# Side-chain preferences at a minibinder interface with Retrotransposon Gag-like protein 8C

Target, from human Retrotransposon Gag-like protein 8C: MDGRVQLIKALLALPIRPATRRWRNPIPFPETFDGDTDRLPEFIVQTGSYMFVDENTFSSDALKVTFLITRLTGPALQWVIPYIKKESPLLNDYRGFLAEMKRVFGWEEDEDF

Starting minibinder, 94 residues: SNYLELMRKMVRIMQRYMIVRFLSPEEVEVIFEGLPGVPERRVIIPQKEFDRVVDLALEALDRFEELGGKGEEEILREFERRFLEEAKEILRSQ

Predicted complex (target, then binder):
Amino acid sequence: MDGRVQLIKALLALPIRPATRRWRNPIPFPETFDGDTDRLPEFIVQTGSYMFVDENTFSSDALKVTFLITRLTGPALQWVIPYIKKESPLLNDYRGFLAEMKRVFGWEEDEDF
Amino acid sequence: SNYLELMRKMVRIMQRYMIVRFLSPEEVEVIFEGLPGVPERRVIIPQKEFDRVVDLALEALDRFEELGGKGEEEILREFERRFLEEAKEILRSQ
């Protein structure tokens, strides 16, 4: 499947206009991520919390990954473009996509324990 | 980047004129509104029919890359023109 088709359709399906929504997500709308390693943990928590409260909107891994992509800017946005063009399976794998972000942007797990 | 920003701008253009809900792998619910000269209408169309609109966005993205990331404004104007024509054709076929 063309990852661009999937992304365009997901963008059309997501109601991600915080100023125009009738119901209110109690979690603040997540800030963007530009690839700054120091900000990655906050990004993961903010986006994860926002999506957790609204399971009806974020009902598939593809929608979750697309939402993450909408929050990317600068170098992080540039990084994701080849994945979209090459139809990466990570576009349908929320946990896998997060793991790849952690690897690329330097949030290493402490594997010595 | 300019590529995903162009994609997002095209989605915003489409969202001015339609509200979309994907009902199944085969059917899409669309509420068309704000089309010039066309009253608001709700339709349920095949994914194949809806894909004609998505294909316009893909063509625009391909053109943008062919031009080395230039011509965004003209590409968006042409996309909107073609989108409006296609949306009206979809409604005529209903």
């Amino acid at each position: 499947m063309d990852g661009r088709v999937q992304l365009i359709k997901a963008l059309l399906a997501l109601p991600i206009r915080p100023a125009t929504r009738r119901w209110r997500n109690p979690i603040p709308f997540p800030e963007t991520f530009d690839g700054d390693t120091d900000r990655l943990p906050e990004f993961i928590v903010q986006t994860g919390s926002y999506m957790f409260v609204d399971e009806n909107t974020f009902s598939s891994d593809a929608l979750k990954v697309t939402f993450l992509i909408t929050r990317l800017t600068g170098p992080a946005l540039q990084w994701v473009i080849p994945y979209i063009k090459k139809e990466s399976p990570l576009l349908n794998d929320y946990r896998g996509f997060l793991a790849e972000m952690k690897r690329v942007f330097g949030w290493e797990e402490d594997e010595d324990f | 980047s300019n590529y995903l920003e162009l994609m997002r701008k095209m989605v915003r253009i489409m969202q001015r004129y339609m509200i979309v809900r994907f009902l199944s792998p085969e059917e899409v619910e669309v509420i068309f509104e704000g089309l010039p000269g066309v009253p608001e209408r709700r339709v349920i169309i095949p994914q194949k029919e809806f894909d004609r609109v998505v294909d316009l966005a893909l063509e625009a993205l391909d053109r943008f890359e062919e031009l080395g990331g230039k011509g965004e404004e003209e590409i968006l104007r042409e996309f909107e023109r073609r989108f409006l024509e296609e949306a009206k054709e979809i409604l005529r076929s209903q």

The site comprises the target's N-terminal helix, where Arg4 and Lys9 border the nonpolar Ile8, Leu11 and Leu12, the loop that follows it, and a helical patch including Ile69, Leu77, Ile81 and Ile84. The binder meets it mainly with its first two helices and a strand. All structures and outcomes here are model predictions, untested by experiment. Each step makes substitutions in the current lead, the best binder so far.

## The target's N-terminal helix and the neighbouring patch

The first step is Gln15→Arg, in the binder's first helix, where glutamine only grazes target Leu11, Leu12, Leu14 and Arg17. Following this substitution, the binder is predicted to bind about as tightly as the starting design, which remains the lead. Arginine hydrogen-bonds to the backbone of target Leu11, Leu12 and Leu14, but these contacts bring no evident advantage here.

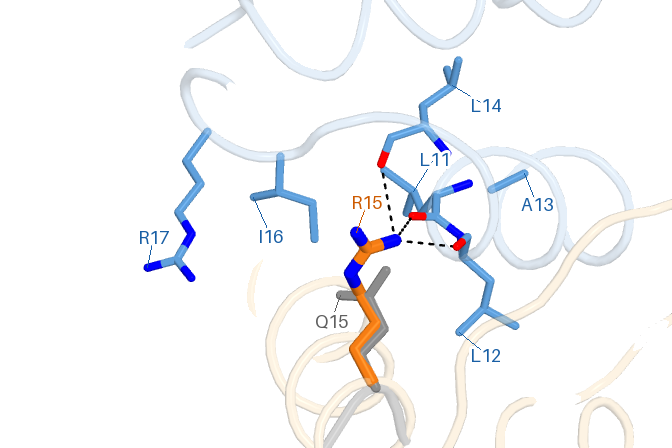
Gln15→Arg beside target Leu11, Leu12 and Leu14, with the old side chain gray, the new one orange and target residues blue. Throughout, dashed lines are the polar contacts of just the one model drawn; the description keeps to bonds found in a majority of the models.

In Leu4→Asp + Val54→Trp, the original leucine rests on target Leu77 and Ile84, and the second-helix valine on target Val5, Ile8 and Lys9. The target is expected to be bound about as well as by the current lead, which stays. The pose shifts, Asp4 makes no stable contact, and Trp54 additionally reaches target Leu12. A nonpolar gain may offset a nonpolar loss.

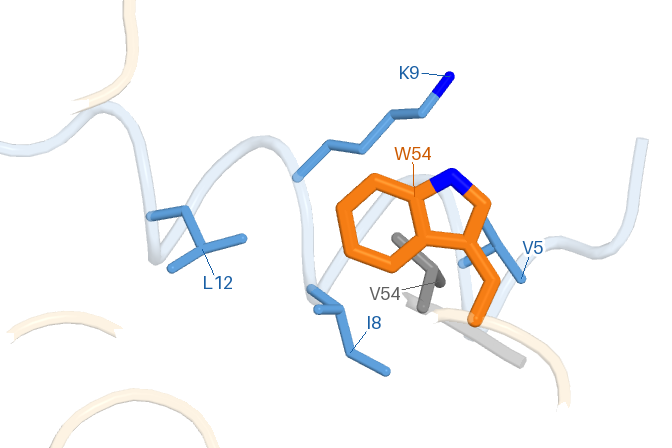
Val54→Trp beside target Val5, Ile8, Lys9 and Leu12, with the old binder superposed on the new pose.

Gln15→Arg + Gln47→Asp + Glu49→Ile adds two second-helix changes to the arginine: Gln47 hydrogen-bonds to target Lys9, while Glu49 has no lasting partner. The computed effect on binding is neutral, and the set is dropped. Asp47 forms a salt bridge with target Lys9. Arg15 again bonds to the target backbone but lies near target Arg21, whose like charge may cancel any benefit.

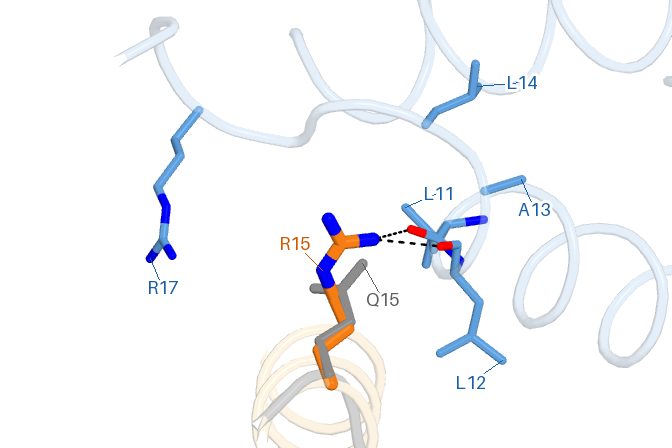
Gln15→Arg with target Leu11, Leu12, Leu14 and Arg17.

Leu4→Ile + Leu6→Asp + Asp51→Gly replaces the leucine on target Leu77 and Ile84, a leucine without stable target contact, and an aspartate paired with target Lys9. Calculations indicate that the combination favors complex formation, and it becomes the current lead. Ile4 contacts target Ile69 and Leu77, while Asp6 and Gly51 hold no target contact. The branched isoleucine may suit the patch better, although this step cannot apportion credit.

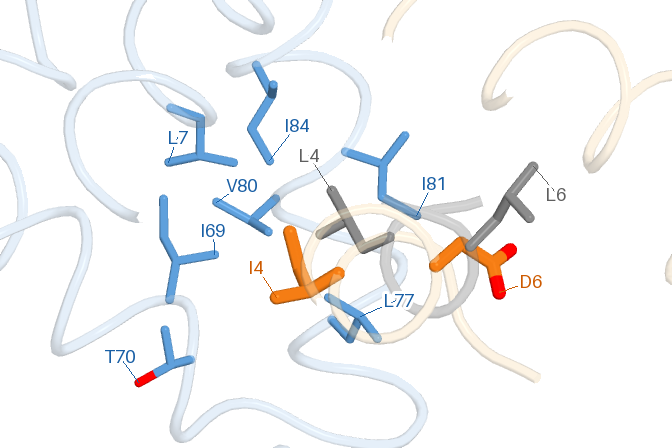
Leu4→Ile + Leu6→Asp with the target patch around Ile69, Leu77 and Ile84.

## The binder's N-terminus and the target loop

In Asn2→Ser + Met10→Leu + Gln47→Asp, the asparagine lies against target Leu77, the methionine has no persistent contact, and the glutamine bonds to target Lys9. This binder is predicted to bind less tightly and is set aside. Ser2 only brushes Leu77, and Asp47 again pairs with Lys9. Reduced packing by the smaller serine is one possible cause.

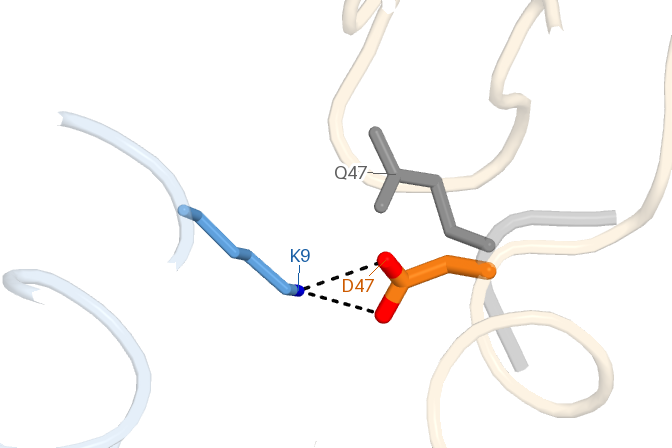
Gln47→Asp beside target Lys9.

Tyr3→Ile + Arg8→Trp alters two first-helix residues: a tyrosine touching target Arg4, Ile81 and Lys85, and an arginine near target Arg71. In the model, the target is bound better than by the current lead, so both are carried forward. Ile3 keeps target Arg4 and Ile81, and Trp8 lies against target Leu11 and Ile16. Exchanging charge repulsion for nonpolar contact plausibly helps, though neither substitution is tested alone.

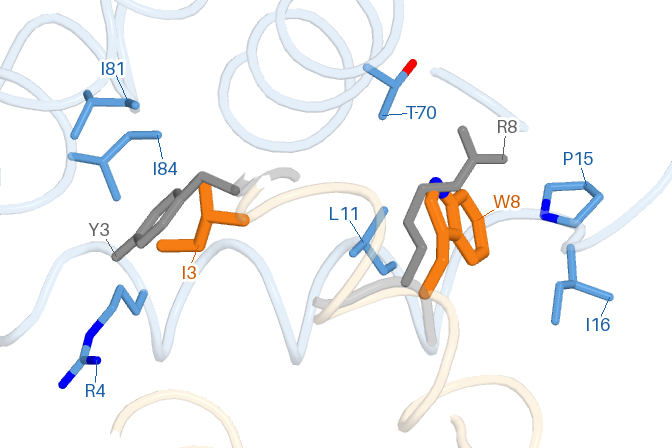
Tyr3→Ile + Arg8→Trp with target Arg4, Leu11, Ile16 and Ile81.

Asn2→Ser + Ile3→Tyr + Gln15→Arg changes the residues on target Leu77, on target Arg4 and Ile81, and loosely beside target Leu12, respectively. The predicted effect is unfavorable, and the lead stands. Ser2 makes only glancing contacts, and Tyr3 trades target Ile81 for Ile84 and Lys85. Arg15 bonds to the target backbone but approaches target Arg17. Looser N-terminal packing or repulsion could each contribute.

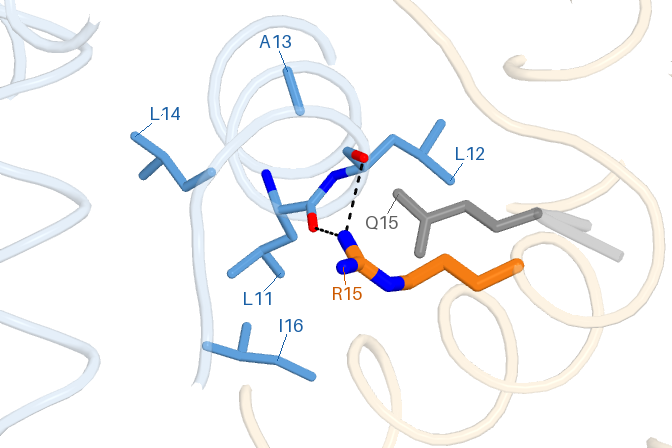
Gln15→Arg with target Leu11, Leu12, Leu14 and Ile16.

In Trp8→Gln + Gln15→Arg + Leu84→Ile, the tryptophan covers target Leu11 and Ile16, the glutamine skims target Leu11, Leu12 and Leu14, and the third-helix leucine has no stable target contact. Calculations indicate that this set favors the complex, and it becomes the current lead. Gln8 retains target Leu11, binder Ile84 stays uninvolved, and Arg15 hydrogen-bonds to the backbone of target Leu11, Leu12 and Leu14. Arginine suits the free carbonyls at a helix end, but since it is neutral in the first step, any benefit seems to depend on its surroundings.

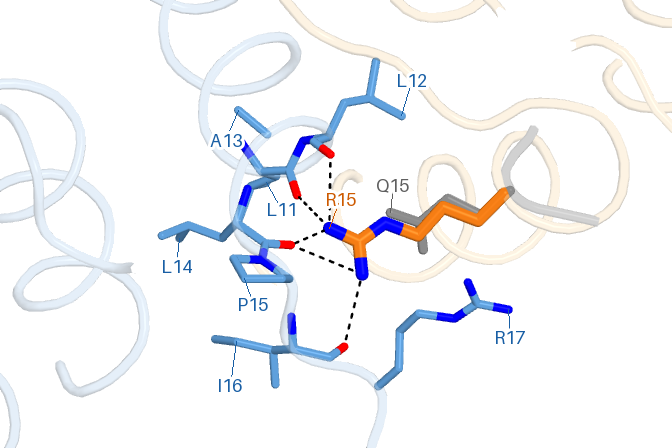
Gln15→Arg alongside target residues Leu11 to Arg17.

## Contacts along the binder's first and second helices

Arg15→Phe + Ala57→Leu + Asp62→Gln replaces the backbone-bonding arginine, an alanine just reaching target Ile8, and an aspartate paired with target Arg4. The binder is predicted to bind far less tightly and is discarded. No reliable pose emerges, so new contacts cannot be assigned. Lost polar bonds and crowding at binder position 57 are both possibilities.

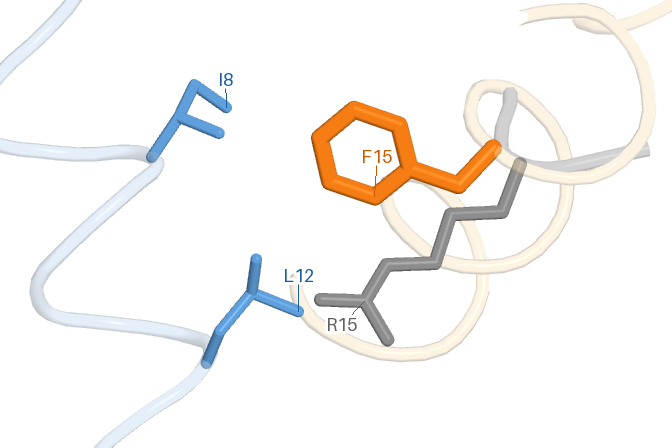
Arg15→Phe with target Ile8 and Leu12, the old binder superposed on the new pose.

Ile4→Leu + Gln8→Arg + Arg15→Gln restores starting residues at positions touching target Ile69, Leu11 and the helix-end backbone, respectively. The target is expected to be bound far worse than by the current lead, which is kept. Leu4 merely skims the patch, Arg8 bonds to the backbone of target Thr70, and Gln15 bonds to target Leu11 and Leu12 but misses Leu14. Binder Glu65 also loses its salt bridge to target Lys85, so several losses may add up.

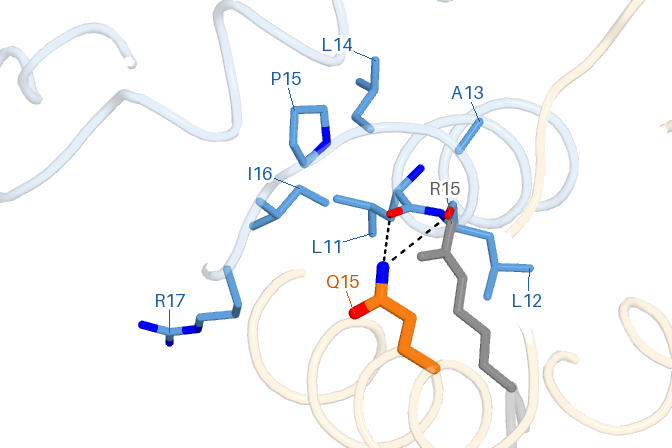
Arg15→Gln with target Leu11, Leu12, Leu14 and Ile16.

Ile3→Tyr + Ile4→Leu + Arg15→Gln repeats two of those reversions and also replaces the isoleucine on target Arg4 and Ile81. The computed effect is strongly unfavorable, and none is retained. Tyr3 touches target Arg4 and Lys85, Leu4 moves from target Ile69 to Leu77, and Gln15 rests on target Arg17 without the backbone bonds. The overlap with the previous step suggests that binder positions 4 and 15 matter, without separating them.

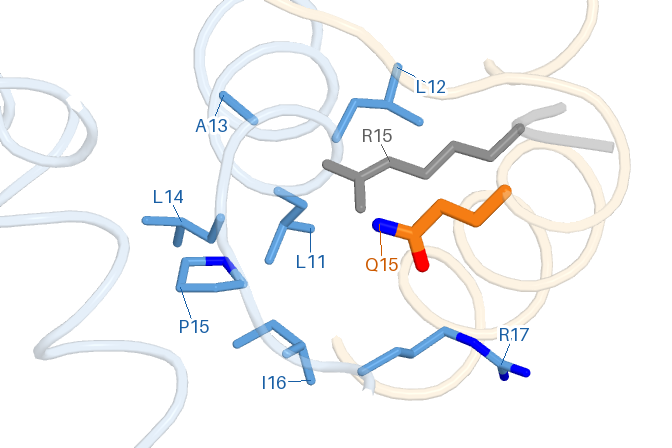
Arg15→Gln alongside target residues Leu11 to Arg17.

Ile4→Leu alone changes the residue against target Ile69. Calculations indicate that it disfavors complex formation, so isoleucine stays. Leu4 touches both target Ile69 and Leu77, and its contacts therefore do not explain the loss. The different branching may disturb its neighbours, since binder Asn2 leaves target Leu77 and binder Ile3 leaves target Arg4.

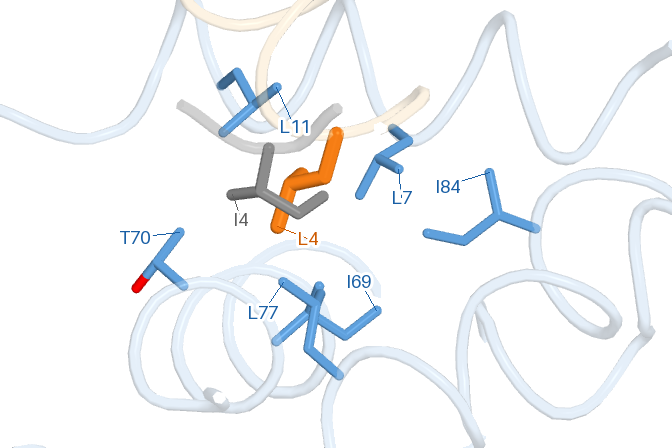
Ile4→Leu with target Leu11, Ile69, Leu77 and Ile84.

In Met7→Ile + Gln47→Thr + Leu58→Tyr, the methionine spans target Arg4, Leu7, Ile8 and Leu11, the glutamine bonds to target Lys9, and the leucine meets target Arg4 and Val5. This binder is predicted to bind far less tightly and is not adopted. The model cannot place it with confidence. A stiffer isoleucine or bulkier tyrosine may fit the target helix poorly, but the cause is unresolved.

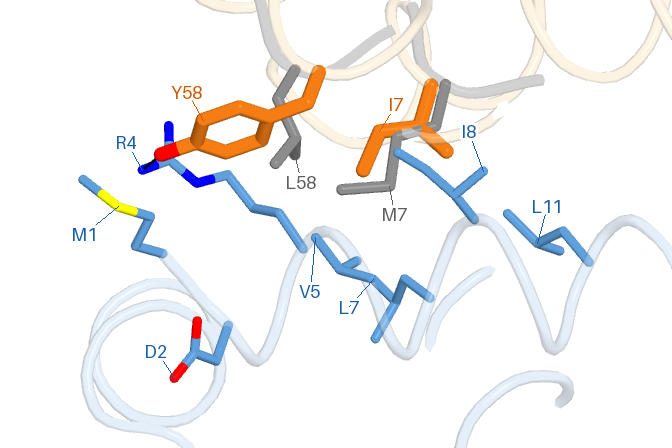
Met7→Ile + Leu58→Tyr with target Arg4, Val5, Leu7, Ile8 and Leu11.

## The surfaces around target Ile69 and Leu12

Ile4→Tyr again changes only the side chain on target Ile69. The target is predicted to be bound better than by the current lead, and tyrosine is carried forward. Tyr4 contacts target Leu11, Ile69, Leu77 and Ile84. Its longer, flat side chain probably bridges the N-terminal helix and the patch more fully than isoleucine or leucine can.

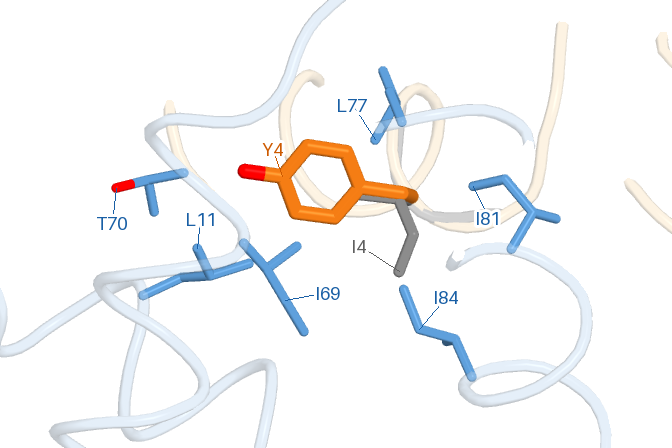
Ile4→Tyr with target Leu11, Ile69, Leu77 and Ile84, the old binder superposed on the new pose.

Arg15→Ile replaces a side chain that bonds to the target backbone and lies against target Leu12 and Ile16. The computed effect is probably unfavorable, and arginine stays. Ile15 only grazes target Leu12 and Arg17. Its side chain cannot donate hydrogen bonds, which may account for the apparent loss.

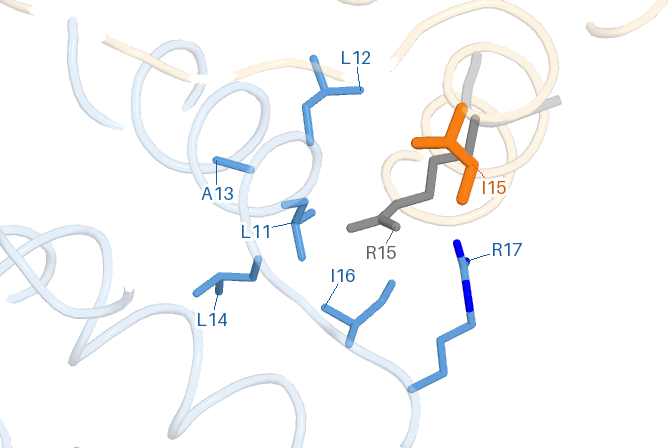
Arg15→Ile with target Leu12, Leu14, Ile16 and Arg17.

Met14→Leu + Val20→Tyr alters a methionine on target Leu12 and a strand valine at the fringe of target Leu12 and Ala13. Calculations indicate that the pair is roughly neutral toward complex formation, and the lead is unchanged. Leu14 preserves the contact, and Tyr20 covers target Lys9, Leu12 and Ala13. The added packing yields no evident gain.

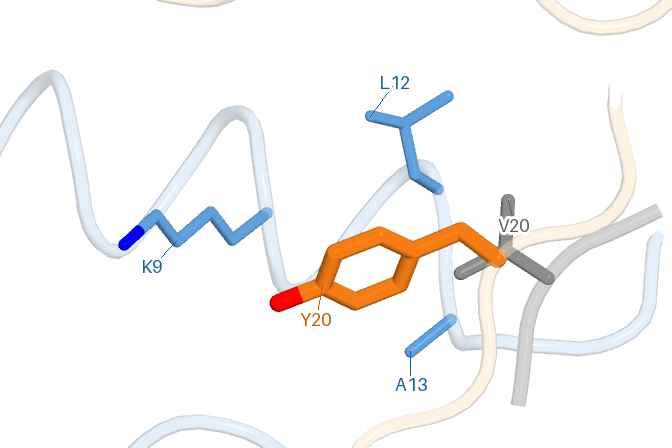
Val20→Tyr with target Lys9, Leu12 and Ala13.

## The interface as a whole

The best design is the lead produced by Ile4→Tyr, predicted to bind far better than the start and in a confidently modelled pose. Relative to the start, it carries Tyr3→Ile + Leu4→Tyr + Leu6→Asp + Arg8→Gln + Gln15→Arg + Asp51→Gly + Leu84→Ile.

Final sequence: SNIYEDMQKMVRIMRRYMIVRFLSPEEVEVIFEGLPGVPERRVIIPQKEFGRVVDLALEALDRFEELGGKGEEEILREFERRFIEEAKEILRSQ

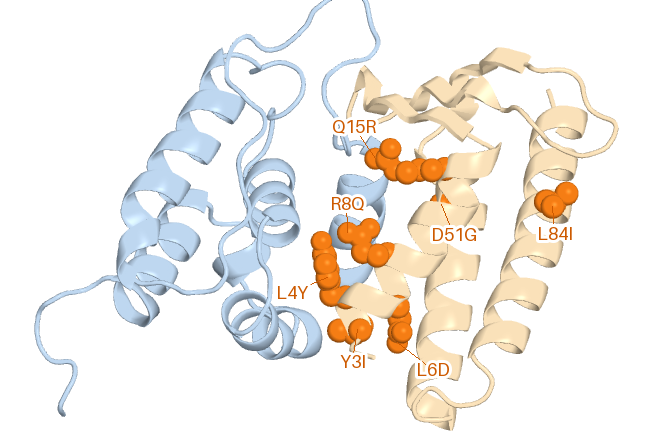
The final complex, with the target pale blue, the binder pale orange and side chains that differ from the start as orange spheres.

The predictions favor a nonpolar face against the target's N-terminal helix, supplied by binder Met7, Val11, Met14, Met18, Phe22, Phe50, Val54 and Leu58. At its edges, binder Gln47 and Glu65 meet target Lys9 and Arg4. The clearest preference is at binder position 4, facing the target's Ile69 patch, where tyrosine outranks isoleucine and isoleucine outranks leucine. At position 15, later designs appear to favor arginine, which can donate hydrogen bonds to the end of the target helix. Isoleucine at position 3 and an uncharged residue at position 8 also accompany gains, though only in combinations.

The predictions argue against a nonpolar residue at binder position 15 and, less directly, against serine at position 2 or a return to tyrosine at position 3. They also urge caution around binder Met7, Ala57, Leu58 and Asp62, where combined substitutions leave no reliable pose. Extra bulk at positions 20 and 54 is tolerated in the combinations tried, but brings no predicted gain.